A minibinder against a barstar domain protein

We start with a 76-residue helical minibinder and its target, a barstar (barnase inhibitor) domain-containing protein from Streptosporangiaceae.

Target sequence: MSRGTVEEVSARDVASRIGAATPHRLDGTRMTTSAEAMDAIVEALEPPGDGFRHNLDAFYDVLTDLSWLPPGEHLLVWSDPSALWSEDRSAYDAIRVVLAEAVADGSSGESFLSVLIMTD

Starting design: DREFRREFRRRYRPFFRRLYERFLRENPGLSAEERALVLAAFLRFIRFARRLAQRRDVSREEFERIFRRMARRALA

Predicted structure:
Amino acid sequence: MSRGTVEEVSARDVASRIGAATPHRLDGTRMTTSAEAMDAIVEALEPPGDGFRHNLDAFYDVLTDLSWLPPGEHLLVWSDPSALWSEDRSAYDAIRVVLAEAVADGSSGESFLSVLIMTD
Amino acid sequence: DREFRREFRRRYRPFFRRLYERFLRENPGLSAEERALVLAAFLRFIRFARRLAQRRDVSREEFERIFRRMARRALA
């Protein structure tokens, strides 16, 4: 039973979906490569410590830790995902896989990840 | 549990990454969708391998066999 979700939502439904969750806003217009996308997502989650390495399994580890975040649902709100999709479809597909698997894995603590992909 | 996850990652992650990279090199004709399926299988393998290692000793040869089976199954 996965605590988090990956959902596609319209702008009009975003506020109600956030509810009591902690939103982490992700500006997709600046995400046009795999490295830019991973950097943007990690930056939005503000992990402590030194630099993040640009490989998908290190990215996955950050997404499944979340120990630095307060308890509850942490929601990545990804606006303008079409920028990555149109500029680097392979990177978009890989990022979506990592996000989906991280959400399904969950974390062992009291914080957990969900993702909202905005459709408009 | 956190300590185990950190030590397991340190010990095995370079080896697991090499398994994934070698699989992709051995299968250069995969479509973008097929490569995404292999990535998903790799991430599920990492999770499974960690849980299995908590229960018993597992050789690197057995880990490789498990990964290859999961990756091939994802492409079937």
């Amino acid at each position: 039973m996965s605590r988090g979700t990956v959902e596609e939502v319209s702008a009009r439904d975003v506020a109600s979906r956030i509810g009591a969750a902690t939103p982490h806003r992700l500006d997709g217009t600046r995400m046009t490569t795999s490295a830019e996308a991973m950097d943007a997502i990690v930056e939005a989650l503000e992990p402590p410590g030194d630099g993040f390495r640009h490989n998908l399994d290190a990215f996955y580890d950050v997404l499944t830790d979340l120990s630095w975040l307060p308890p509850g649902e942490h929601l990545l709100v990804w606006s303008d995902p079409s920028a990555l999709w149109s500029e680097d479809r392979s990177a978009y597909d890989a990022i979506r896989v990592v996000l989906a698997e991280a959400v399904a894995d969950g974390s062992s603590g009291e914080s957990f990840l969900s993702v909202l992909i905005m459709t408009d | 549990d956190r300590e185990f996850r950190r030590e397991f990652r340190r010990r095995y992650r370079p080896f697991f990454r090499r398994l994934y990279e070698r699989f992709l090199r051995e299968n250069p004709g995969l479509s973008a969708e097929e490569r995404a399926l292999v990535l998903a299988a790799f991430l599920r393998f990492i999770r499974f391998a960690r849980r299995l290692a908590q229960r018993r000793d597992v050789s690197r040869e057995e880990f490789e066999r498990i990964f290859r089976r999961m990756a091939r199954r994802a492409l079937a």

The binder lays two helices against a largely helical site. From helix 1, Arg9 and Arg13 form salt bridges with the target's Asp61, and Arg17 with Asp57. From helix 2, Leu39 and Leu43 cover a hydrophobic patch, while Arg44 and Arg47 pair with the target's Glu101.

All structures and binding effects here are computed, and none is measured. Each mutant is built on the best design so far, the baseline. Swapped residues are always the binder's, and the partners they touch are the target's.

1. We begin with Arg17→Pro and Arg47→Ile. Arg17 pairs with Asp57, while Arg47 pairs with Glu101 and rests against Asp105. The swaps are predicted to be highly unfavorable for binding. No reliable pose emerges, plausibly because two salt bridges go and proline disturbs helix 1.

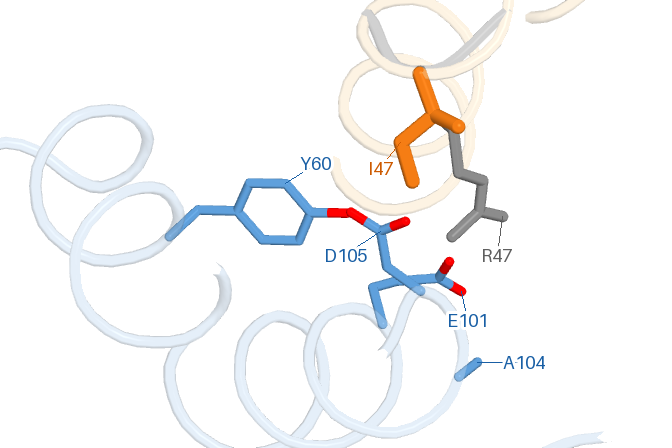
Arg47→Ile overlaid on the earlier pose near Tyr60, Glu101 and Asp105, with the old side chain gray, the new one orange and target residues blue. Dashes in these pictures mark polar contacts in a single prediction; a bond that most other predictions lack is treated as absent in the text.

2. Next we evaluate Arg2→Lys and Ala40→Pro. Arg2 grazes Ser67, and Ala40 grazes Val97 and Glu101. This mutant is predicted to bind far more weakly than the baseline. Its placement is uncertain. Lysine keeps the charge, so proline in the middle of helix 2 is the likelier culprit.

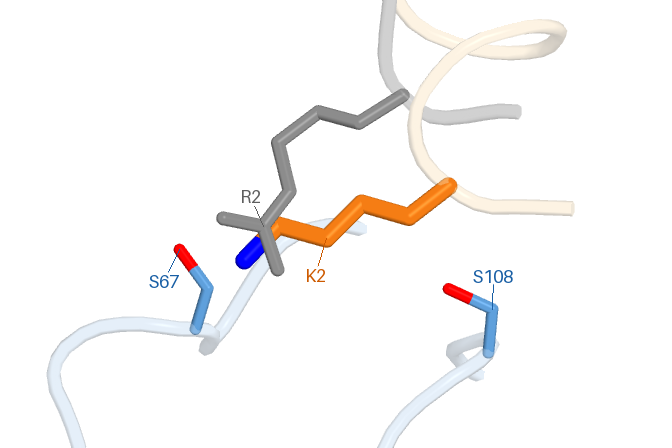
Arg2→Lys with Ser67 and Ser108.

3. Leu43→Tyr changes a residue seated against Tyr60, Val98 and Glu101, and Arg47→Glu changes a partner of Glu101 and Asp105. Predicted binding deteriorates sharply, leaving no dependable pose. Tyrosine may crowd the patch, and glutamate probably repels the acids.

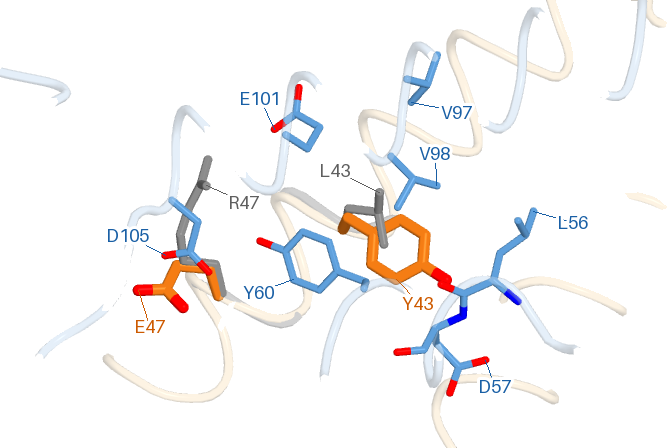
Leu43→Tyr and Arg47→Glu overlaid on the earlier pose near Tyr60, Val98, Glu101 and Asp105.

4. Now take Arg9→Tyr and Leu39→Ala. Arg9 pairs with Asp61, and Leu39 nestles against Leu56, Ala94 and Val97. The combination is computed to be very unfavorable, with no convincing placement. Losing a charge pair and hydrophobic bulk could both contribute.

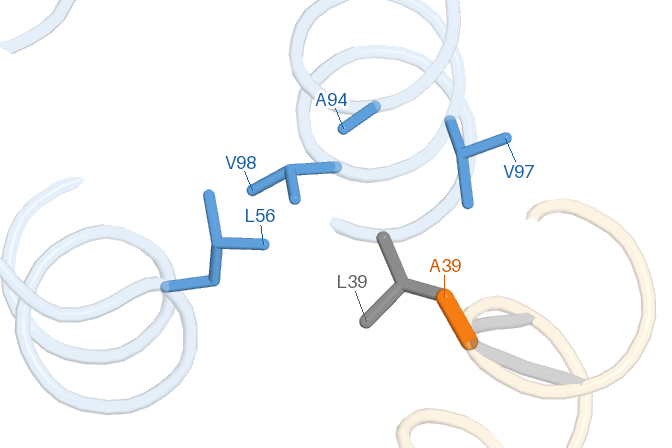
Leu39→Ala overlaid on the earlier pose near Leu56, Ala94 and Val97.

5. We try Arg9→Leu, again at the Asp61 salt bridge, with Leu43→Met, beside Tyr60, Val98 and Glu101. This mutant is expected to bind much more weakly, and its pose is unresolved. Leucine cannot pair with an acid, and flexible methionine may fit the patch less well.

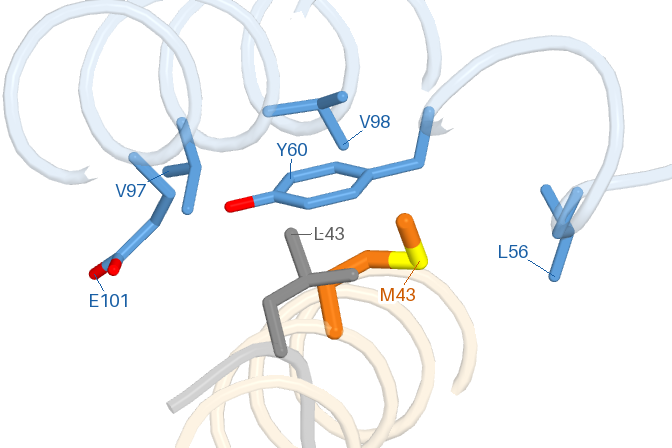
Leu43→Met with Tyr60, Val98 and Glu101.

6. Ala40→Ile enlarges a residue just brushing Val97 and Glu101, while Arg47→Val shortens one reaching Glu101 and Asp105. Modelled binding falls steeply, without a trustworthy pose. The lost charge may matter, and both β-branched newcomers are less suited to a helix.

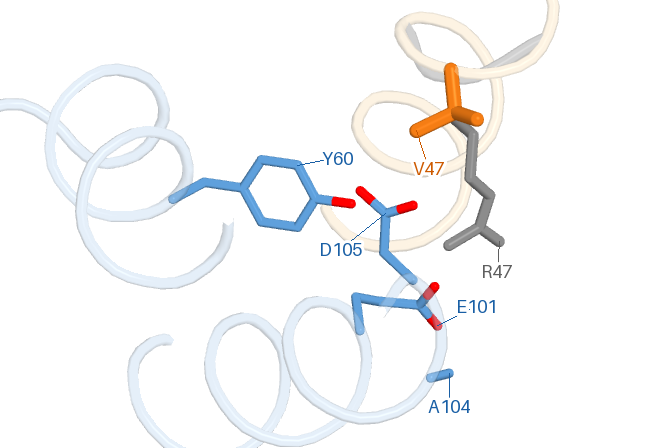
Arg47→Val overlaid on the earlier pose near Glu101 and Asp105.

7. Leu39→Gly removes the side chain against Leu56, Ala94 and Val97, and Arg47→Gln neutralizes the one against Glu101 and Asp105. These swaps are predicted to be strongly unfavorable, and the binder finds no clear position. Glycine presumably leaves a hollow, and glutamine cannot form a salt bridge.

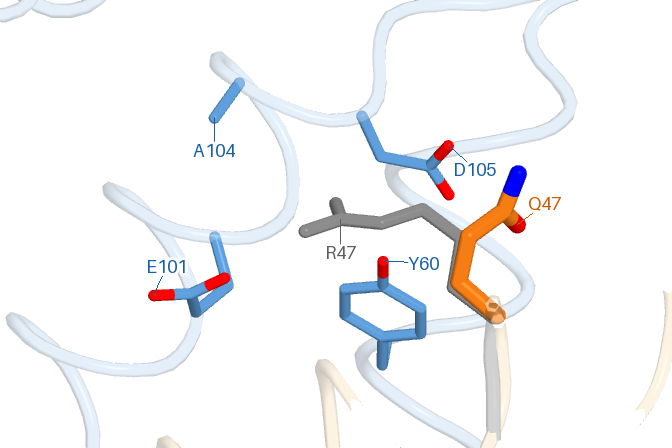
Arg47→Gln overlaid on the earlier pose near Glu101 and Asp105.

8. We evaluate Ala40→Arg and Phe42→Tyr. Ala40 skims Val97 and Glu101, and Phe42 skims Asp57. This mutant is predicted to bind far more strongly and becomes the baseline. Arg40 lies against Val97 and Glu101, and the Tyr42 hydroxyl hydrogen-bonds to Asp57. Both marginal contacts become substantial, which likely explains the gain, though we cannot divide the credit.

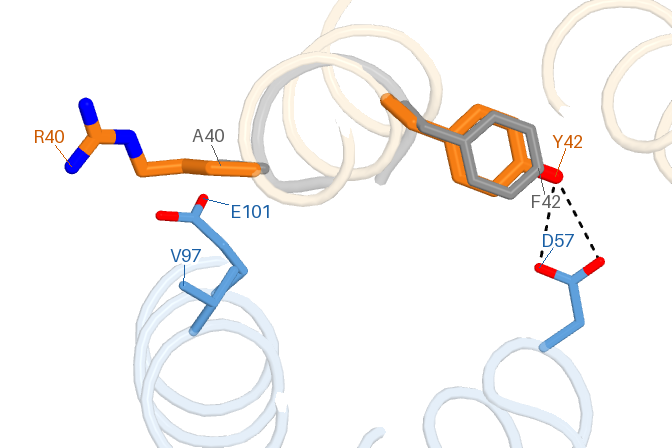
Ala40→Arg and Phe42→Tyr with Asp57, Val97 and Glu101.

9. Next come Arg5→Asp and Leu39→Ile. Arg5 pairs with Asp105, hydrogen-bonds to the Gly106 backbone and touches Ser107; Leu39 meets Leu56, Ala94 and Val97. Predicted binding deteriorates. Asp5 makes no lasting contact and Ile39 loses Val97, losses that apparently outweigh a new contact between the binder's Tyr42 and Leu56.

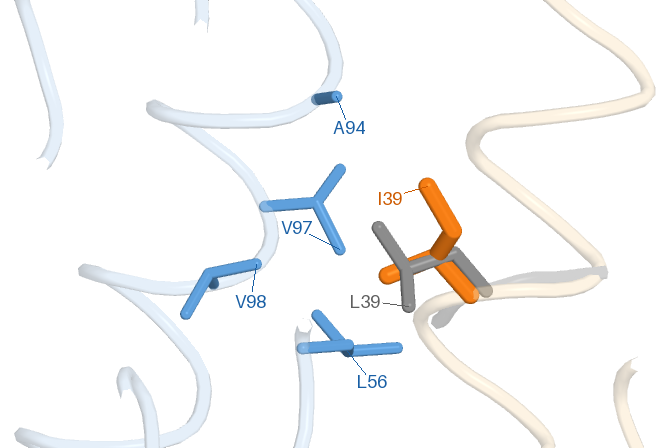
Leu39→Ile with Leu56, Ala94 and Val97.

10. Ala36→Ser alters a residue at the fringe of Asp93 and Val97, and Arg44→Gln alters a salt-bridge partner of Glu101. The pair is predicted to be about neutral, so the baseline stays. Ser36 remains peripheral, Gln44 hydrogen-bonds to Glu101, and the binder's Arg5 picks up Ser108. A hydrogen bond may suffice at position 44.

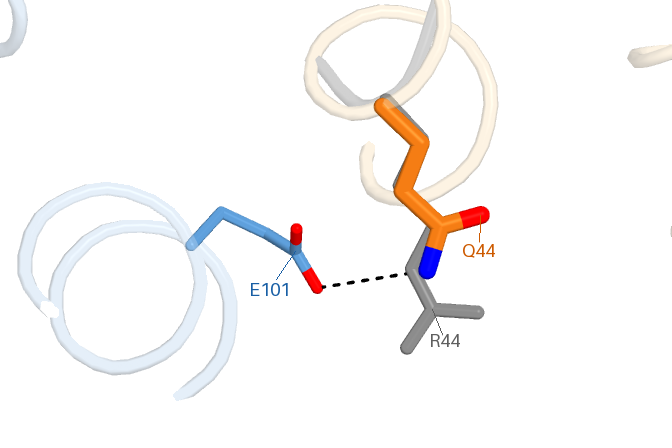
Arg44→Gln with Glu101.

11. We test Leu39→Met, on the Leu56, Ala94 and Val97 patch, with Arg40→Glu, against Val97 and Glu101. This mutant is computed to bind far more weakly. Met39 keeps its partners and adds Val98, but Glu40 puts negative charge beside Glu101, and the binder's Arg47 loses its hydrogen bond to that residue's backbone. Repulsion is the likelier cause.

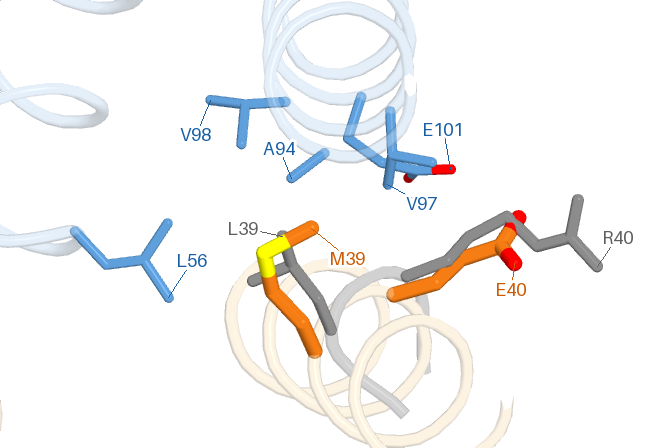
Leu39→Met and Arg40→Glu with Leu56, Val97, Val98 and Glu101.

12. Now consider Asp1→Met and Tyr42→Arg. Asp1 brushes Ser108, and Tyr42 hydrogen-bonds to Asp57. Modelled binding worsens. Met1 has no stable partner, while Arg42 forms a salt bridge with Asp57. Perhaps the aromatic ring suits this spot better than a charge does, though the contacts do not settle it.

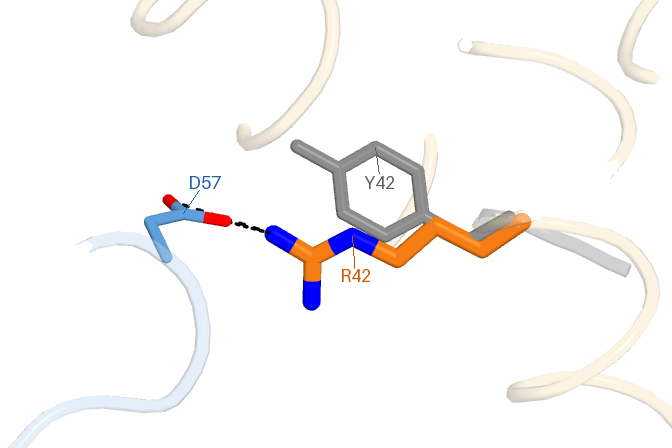
Tyr42→Arg with Asp57.

13. We combine Arg2→Tyr and Arg44→His. The Arg2 backbone hydrogen-bonds to Ser108, and Arg44 pairs with Glu101. The swaps are predicted to be very unfavorable. Tyr2 leans on Ser67 instead, His44 hydrogen-bonds to Glu101, and the binder's Arg5 gains Thr64 and Ser108. Glutamine made a similar bond at position 44 in a neutral mutant, so the contacts leave this large drop unexplained.

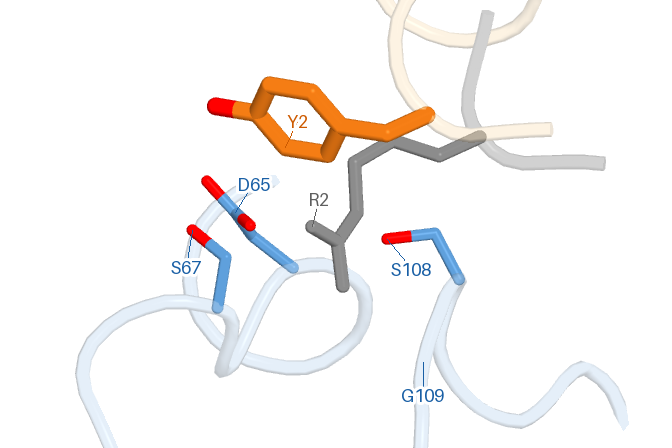
Arg2→Tyr with Ser67 and Ser108.

14. We evaluate Arg13→Leu and Phe63→Leu. Arg13 lies against Asp57 and pairs with Asp61; Phe63, in helix 3, has no steady partner on the target. This mutant is expected to bind more strongly and becomes the baseline. Leu13 still touches Asp57, and Leu63 stays off the interface. The binder's Arg9 loses some packing against Asp61, but its Arg5 leaves Asp105 to pair with Asp61 and hydrogen-bond to Thr64. That rearrangement may more than repay the lost salt bridge.

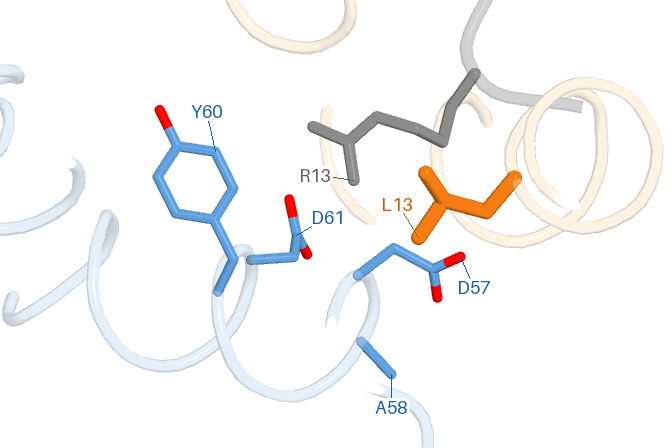
Arg13→Leu with Asp57 and Asp61.

15. Next are Ala36→Leu and Leu52→Ile, both in helix 2. Ala36 only just reaches Val97, and Leu52 makes no consistent target contact. Predicted binding improves, and we carry both forward. Leu36 sits against Asp93, Ala94 and Val97, while Ile52 stays clear. Wider hydrophobic coverage is the likely reason, although neither swap is tested alone.

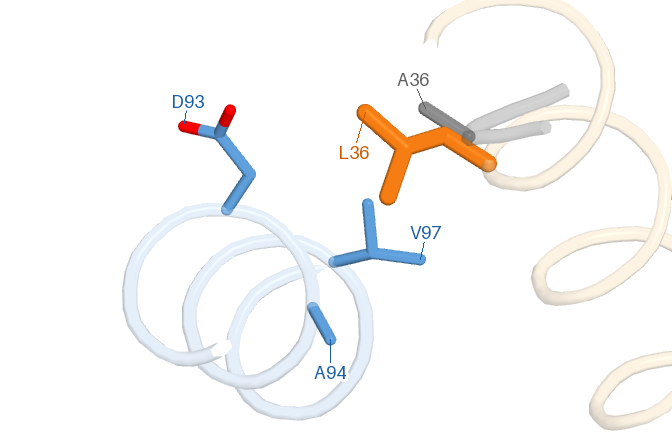
Ala36→Leu with Asp93, Ala94 and Val97.

16. We take Arg2→Ala and Arg17→Lys. Arg2 grazes Ser67, while Arg17 hydrogen-bonds to Asn55 and pairs with Asp57. The swaps are predicted to be unfavorable. Ala2 loses contact, Lys17 scarcely reaches either partner, and the binder's Ile46 comes away from Tyr60. Lysine probably lacks the reach and multiple hydrogen-bond donors that let arginine hold both partners.

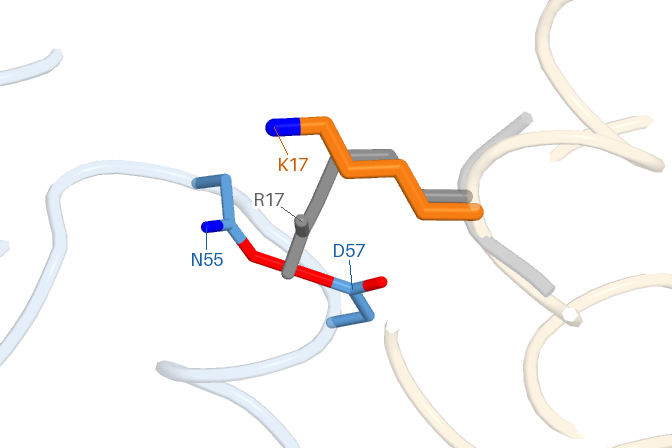
Arg17→Lys with Asn55 and Asp57.

The best design is mutant 15, carrying Arg13→Leu, Ala36→Leu, Ala40→Arg, Phe42→Tyr, Leu52→Ile and Phe63→Leu. It is predicted to bind far better than the start, with a confidently modelled interface.

Final design: DREFRREFRRRYLPFFRRLYERFLRENPGLSAEERLLVLRAYLRFIRFARRIAQRRDVSREELERIFRRMARRALA

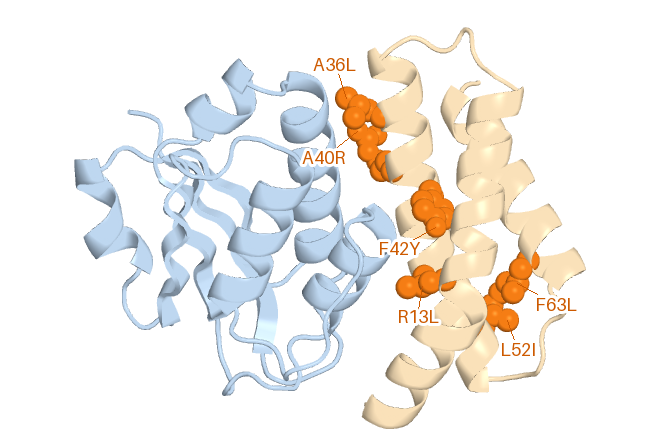
The final complex, with the target pale blue, the binder pale orange and side chains that differ from the start as orange spheres.

So what does this target want? With the caution that every swap comes paired, the predictions favor a hydrophobic center ringed by arginines. Leucines at binder positions 36, 39 and 43 cover the target's Leu56, Tyr60, Ala94, Val97 and Val98, with Ile46 also against Tyr60. Around them, the binder's Arg5 and Arg9 meet Asp61, Arg17 meets Asn55 and Asp57, Arg40, Arg44 and Arg47 meet Glu101, and Arg47, Arg50 and Arg51 meet Asp105.

Positive charge is not needed everywhere. The predictions favor tyrosine at 42 to hydrogen-bond with Asp57 and leucine at 13 to rest against it, and they tolerate glutamine at 44. They argue against acidic side chains facing the target's acids, proline in the binding helices, lysine at 17, and replacing the binder's Arg9, Leu39, Leu43 or Arg47.